Student: The target is a bacterial HotDog ACOT-type domain-containing protein.

Target sequence: MNATTGPNAAKVSGMGEREPAIRVTLLPRDTNPHGTIFGGVILAYIDQAGAVVAHQHGAARVVTVAMDKVVFHAPVYVGDLVSFYGELVRIGRTSITVKVTVEAAPLGAPGEGRRVTEAVITYVNVDRYGVPTPIPRVTGDSPPPETRETS

Starting binder: MFSLSLTDEDGITFFKMLKAALKAYQQGNKEEARRLLREALKRTPDNEAMRQLVEEFMWMVEQ

Predicted complex (target, then binder):
Amino acid sequence: MNATTGPNAAKVSGMGEREPAIRVTLLPRDTNPHGTIFGGVILAYIDQAGAVVAHQHGAARVVTVAMDKVVFHAPVYVGDLVSFYGELVRIGRTSITVKVTVEAAPLGAPGEGRRVTEAVITYVNVDRYGVPTPIPRVTGDSPPPETRETS
Amino acid sequence: MFSLSLTDEDGITFFKMLKAALKAYQQGNKEEARRLLREALKRTPDNEAMRQLVEEFMWMVEQ
């Protein structure tokens, strides 16, 4: 079985099904007394999901430099299956910008996903000393959101 | 529904403190979580959304 379908599957399935960077059910200790998940927990997962996408595009060590346009549309409840989807927005020499969309669905009703949160996060690729460093490019693995000529 | 942006140095520092507080809380260290949340709160004087996030988390830690 060939393991090369992940990045190309994201390009192929852009309108249909897509794989989340993170999928999780959250513990009761992450909630207020009304059973909704604390927004700070969601924000932490958003940052982690964006870093997963950055890593997939060659940014192995990143620092968050901006989290912009964070919108909380709806609460997330204990028992929800929460999925964090990341899309590459832009990749520069040392920086990478990812849009994260968060969907929640009740367990037992996976087709009833609803958008609950979104954000646009910018990371900088750094070396082990925290110094910005170019994001390496690997032949044969071209990110879809950037305009590139393929020979 | 509410929105916020953490796009300057103070906003990113706030976010890092919030993440550290969450990690301390998840490890059972409520004292450290509380300390970090108090520090984060000092960085929210003119931002209601940031203050609301800290206050929610402070409530969670205190239960």

The structures and effects discussed here all come from computation, not from experiment.

What does the binder change K19M do?

Tutor: K19, in the binder's first helix, rests against the target's A44 and forms a salt bridge with its D47. With methionine, the modelled interface improves. The salt bridge is gone, but M19 lies against both G40 and A44. These small helix residues probably offer a surface that suits a flexible nonpolar chain better than a charged one. K19M enters the working design.

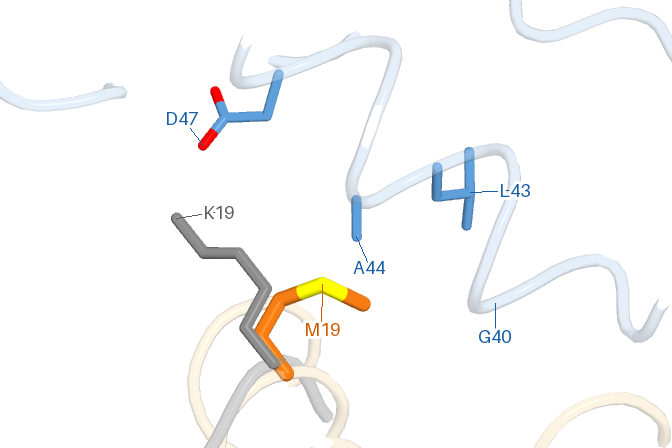
K19M beside target G40, L43, A44 and D47, with the old side chain gray, the new one orange and target residues blue. In every panel, a dashed line is a polar contact in that particular model; a bond that most other predictions lack is treated as absent in the text.

Student: What about T7Y?

Tutor: T7 is a loop residue touching A66 and D68 on a target strand. The predicted effect is strongly negative. The variant has no reliable placement on the target, so I can only suggest that a large ring fits poorly where compact threonine sits.

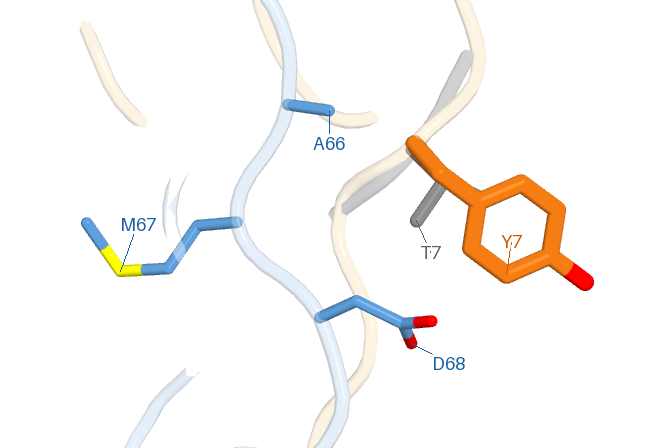
T7Y with target A66, M67 and D68.

Student: And tyrosine in the same loop, S5Y?

Tutor: S5 lies against the target's D68 and hydrogen-bonds to it and to the backbone of K69. The modelled interface deteriorates sharply. Y5 touches both residues but makes neither bond, and binder S3 and T7 lose contact with target V71 and A66, respectively. Tyrosine's hydroxyl probably sits too far out to replace serine's.

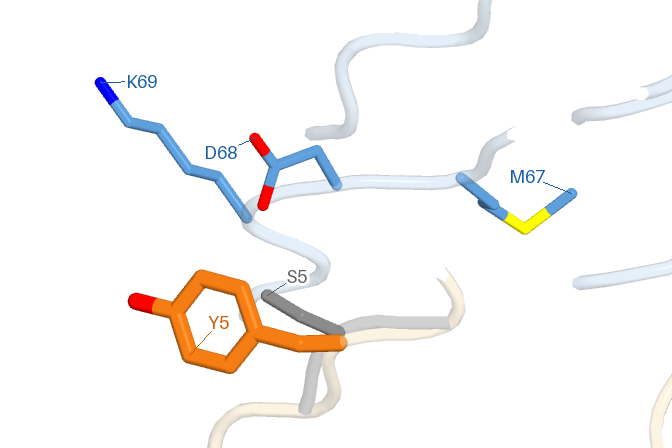
S5Y with target M67, D68 and K69.

Student: How does M60L fare in the third helix?

Tutor: M60 reaches the target's loop residues T31, N32 and F38. By the model, the leucine variant is less likely to bind. L60 only grazes T31, and binder E56 loses its hydrogen bond to target N32. Leucine is also hydrophobic, but it seems to lack the reach of methionine's unbranched chain.

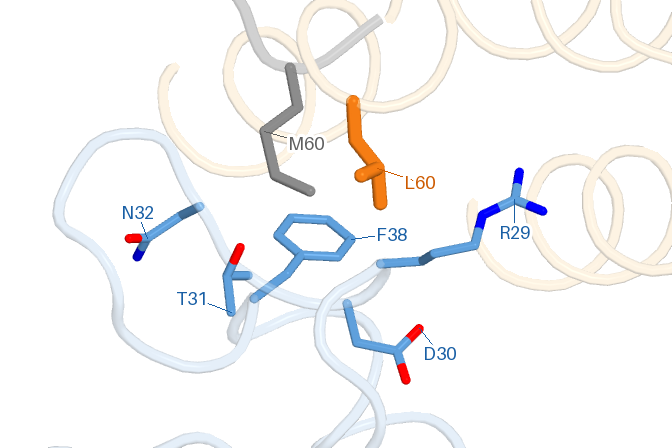
M60L with target R29, D30, T31, N32 and F38.

Student: What happens with E56R?

Tutor: E56, also in the third helix, hydrogen-bonds to the target's N32 and sits against N32 and F38. Arginine has a large negative predicted effect and leaves no dependable model of the complex. A longer, oppositely charged side chain that donates hydrogen bonds may be a poor substitute for a carboxylate that accepts them.

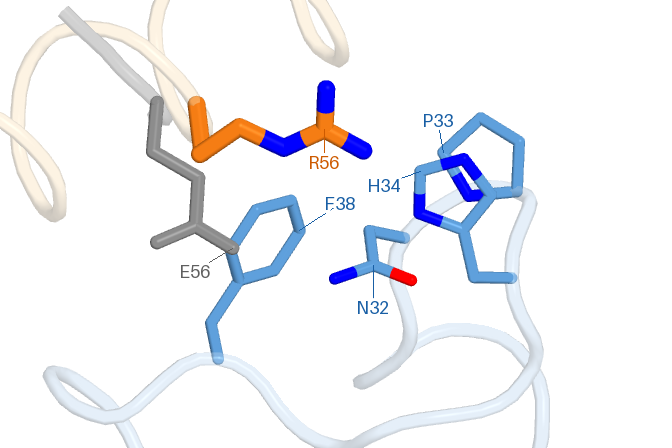
E56R with target N32, P33, H34 and F38.

Student: Back in the first helix, what does L18Y do?

Tutor: L18 only brushes the target's F38 and G40. With tyrosine, the modelled interface deteriorates. Y18 makes fuller contact with G40, but the bond between binder E56 and target N32 disappears. The ring may nudge the neighboring contacts out of position, so filling more space need not help.

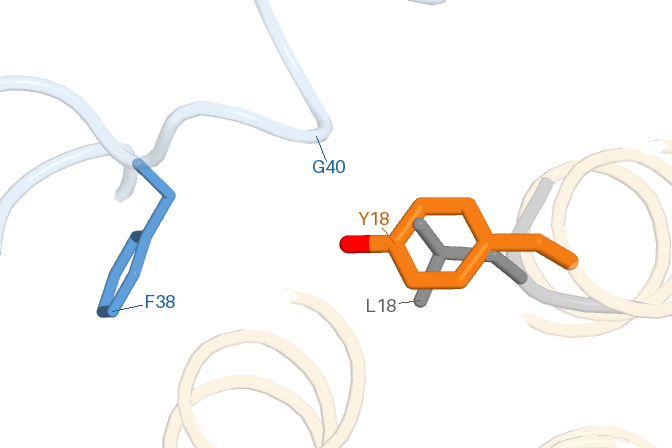
L18Y with target F38 and G40.

Student: What about S5A?

Tutor: This removes the hydroxyl from the serine bonded to target D68 and the K69 backbone. The predicted effect is negative, though less so than with tyrosine. A5 makes only faint contact with target M67 and D68, and binder T7 again leaves target A66. Since both a smaller and a larger residue lose the bonds, serine's short polar side chain appears to matter.

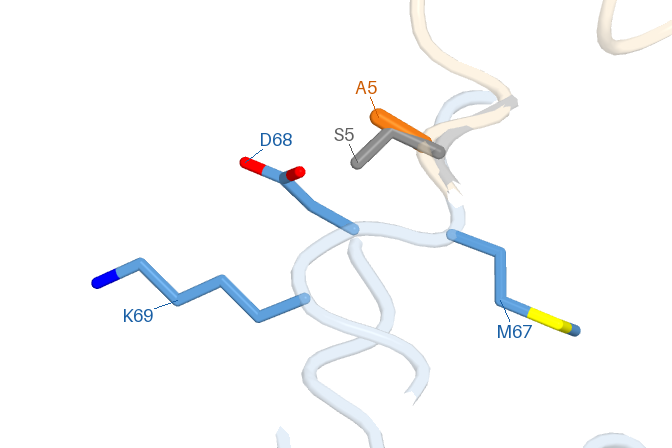
S5A with target M67, D68 and K69.

Student: How does I12F turn out?

Tutor: I12, in the first helix, covers the target's strand residues T64, V65 and A66. The model makes this variant far less likely to bind and cannot place it with confidence. A rigid aromatic ring is plausibly too bulky for the space between helix and strand.

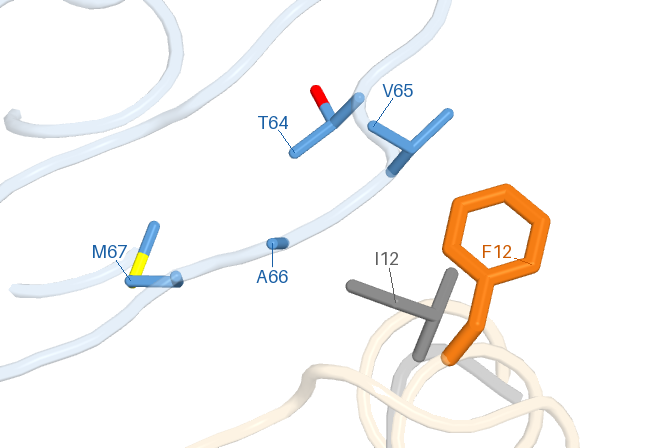
I12F with target T64, V65, A66 and M67.

Student: And M19S?

Tutor: M19 lies across the target's G40 and A44. Here the predicted effect is strongly negative, and the binder's position becomes uncertain. Serine is presumably too short and polar to cover this patch, which even lysine could partly reach with its hydrocarbon stem.

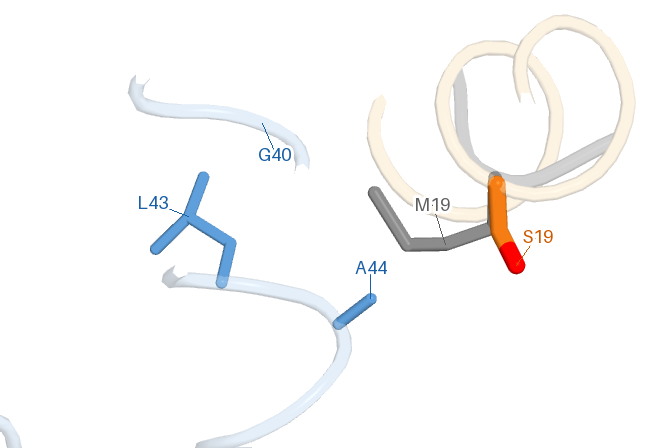
M19S laid onto the earlier design's pose, with target G40, L43 and A44.

Student: What does L6Y do?

Tutor: L6, in the loop, forms a backbone-to-backbone hydrogen bond with the target's M67. The modelled interface deteriorates greatly, with no trustworthy arrangement to inspect. Tyrosine could make the same backbone bond, so that contact does not explain the result. The ring might disturb the loop or the binder's own packing.

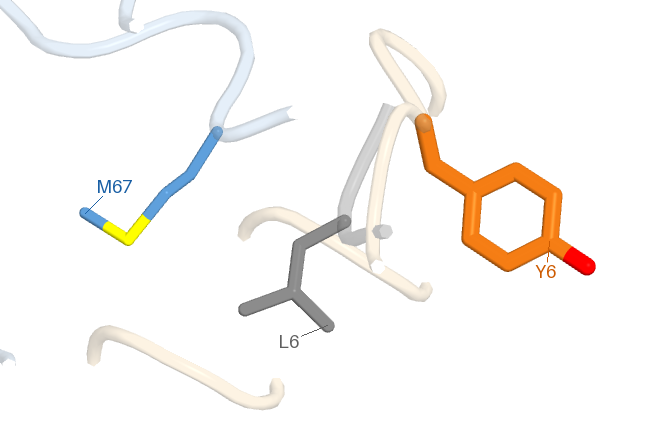
L6Y laid onto the earlier design's pose, with target M67.

Student: What about L53R?

Tutor: L53, in the third helix, rests on G39 of a target helix. With arginine, the binder is much less likely to bind, by the model. R53 hardly reaches target F38, and binder E56 loses both its bond to N32 and its contact with F38. Binder M50 gains contact with target F72, evidently without compensating. The long, positive side chain may displace this part of the binder.

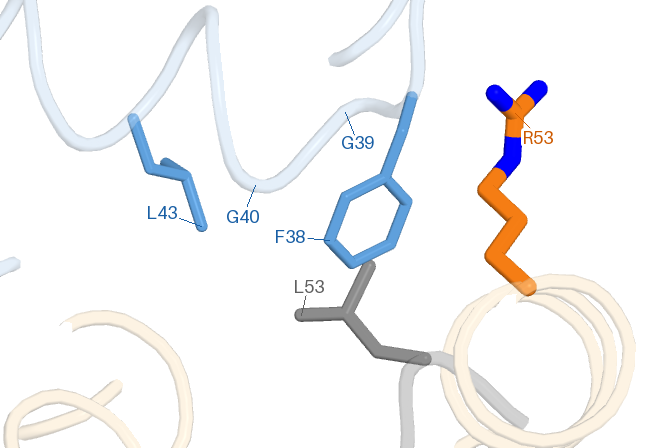
L53R with target F38, G39, G40 and L43.

Student: How does M19I compare with the working design?

Tutor: It replaces the methionine spanning target G40 and A44 with a branched hydrophobic residue. The predicted effect is negative, though milder than with serine. I19 keeps A44 but misses G40, and binder T7 loses target A66. Nonpolar character alone seems insufficient here, and length and flexibility probably count too.

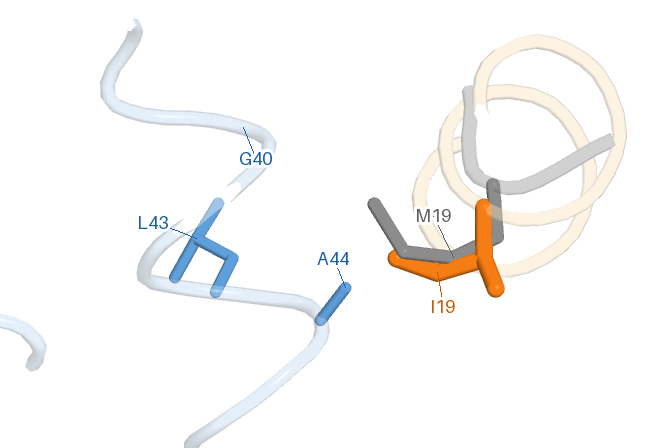
M19I with target G40, L43 and A44.

Student: And L53E?

Tutor: Glutamate replaces the leucine resting on target G39, and the modelled interface is essentially unchanged. E53 hydrogen-bonds to the G39 backbone, while binder E56 loses its bond to target N32 and binder W59 loses contact with target P33. The gain and losses may cancel. This position apparently tolerates a negative charge, though the working design keeps leucine.

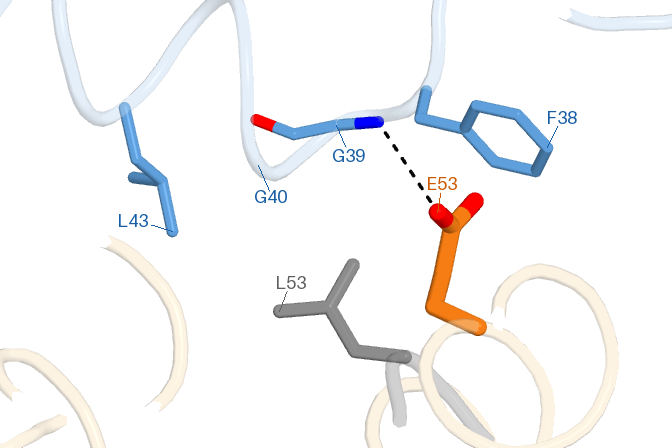
L53E with target F38, G39, G40 and L43.

Student: What happens with F15V?

Tutor: F15, in the first helix, sits against L43 and D47 of the target's helix and M67 of its strand. Valine makes the modelled interface deteriorate severely, and no convincing complex emerges. It is probably too small to bridge those two elements.

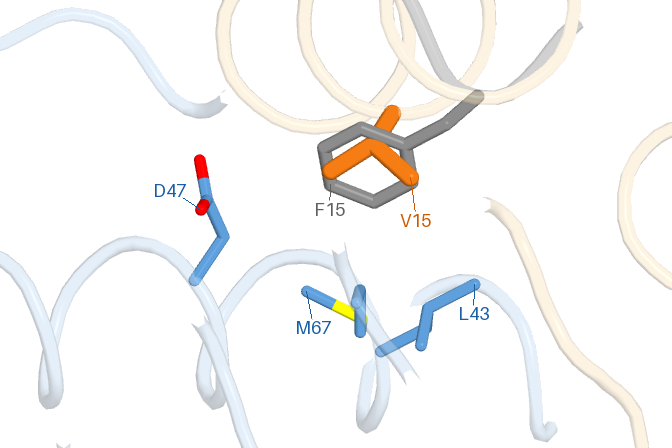
F15V with target L43, D47 and M67.

Student: What about leucine there, F15L?

Tutor: The same ring is replaced, with its contacts to target L43, D47 and M67. The predicted effect is again strongly negative, and the placement again unreliable. Leucine is larger than valine and still hydrophobic, which suggests that this site needs phenylalanine's full size or flat shape.

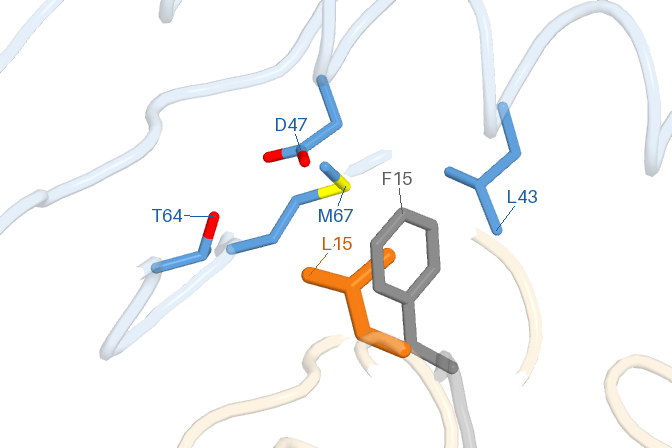
F15L with target L43, D47, T64 and M67.

Student: What does Q26H do?

Tutor: Q26, further along the first helix, just skims the target's loop residues R29 and D30. The modelled interface improves greatly. H26 lies against R29, hydrogen-bonds to it through backbone, and also hydrogen-bonds to D30. Binder Y25 gains a bond to the R29 backbone, and binder E56 now touches target P33. Histidine offers both a flat face and polar nitrogens, which probably helps secure this charged loop. Q26H joins K19M in the working design.

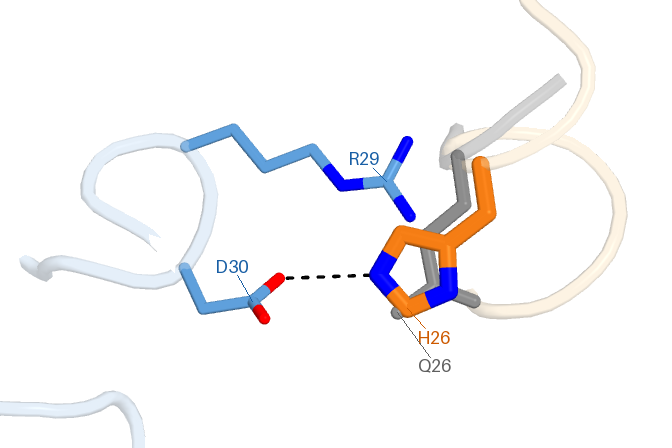
Q26H with target R29 and D30.

Student: And F57L on that background?

Tutor: F57, in the third helix, lies against the target's F38. By the model, this variant is less likely to bind. L57 still touches F38 and binder W59 gains contact with it, but binder L53 loses its own. Binder Y25 and H26 also lose their backbone-involving bonds with target R29. The aromatic ring may hold the binder at an angle that supports those bonds.

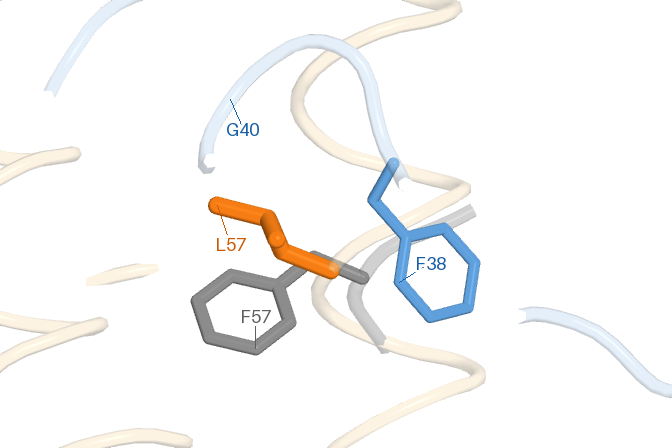
F57L with target F38 and G40.

Student: Which design comes out best overall?

Tutor: The one carrying K19M/Q26H. Its modelled interface is much improved over the start and is predicted with confidence.

Final binder: MFSLSLTDEDGITFFKMLMAALKAYHQGNKEEARRLLREALKRTPDNEAMRQLVEEFMWMVEQ

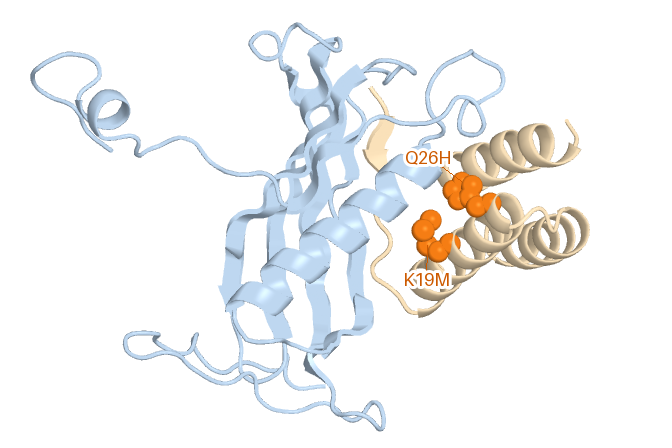
The whole final complex, with the target pale blue, the binder pale orange and the side chains that differ from the start as orange spheres.

Student: So what does this target want from a binder?

Tutor: The predictions favor an extended segment running along the target's strand, with binder F2, L4 and L6 making backbone bonds to F72, V70 and M67, respectively. Within that segment they favor serine at 5, bonded to target D68 and K69, compact threonine at 7 and leucine at 6.

In the first helix, they favor isoleucine at 12 against the target's strand, phenylalanine at 15 between target L43 and M67, and a long, flexible nonpolar chain at 19 over target A44. Histidine at 26, supported by Y25, engages the target's R29 and D30.

In the third helix, they favor glutamate at 56, phenylalanine at 57 and methionine at 60, gathered around the target's N32 and F38. Position 53 accepts leucine or glutamate.

The models argue against aromatic rings at binder positions 5, 6, 7, 12 and 18, against arginine at 53 or 56, and against smaller or shorter side chains at 5, 15, 19, 57 and 60.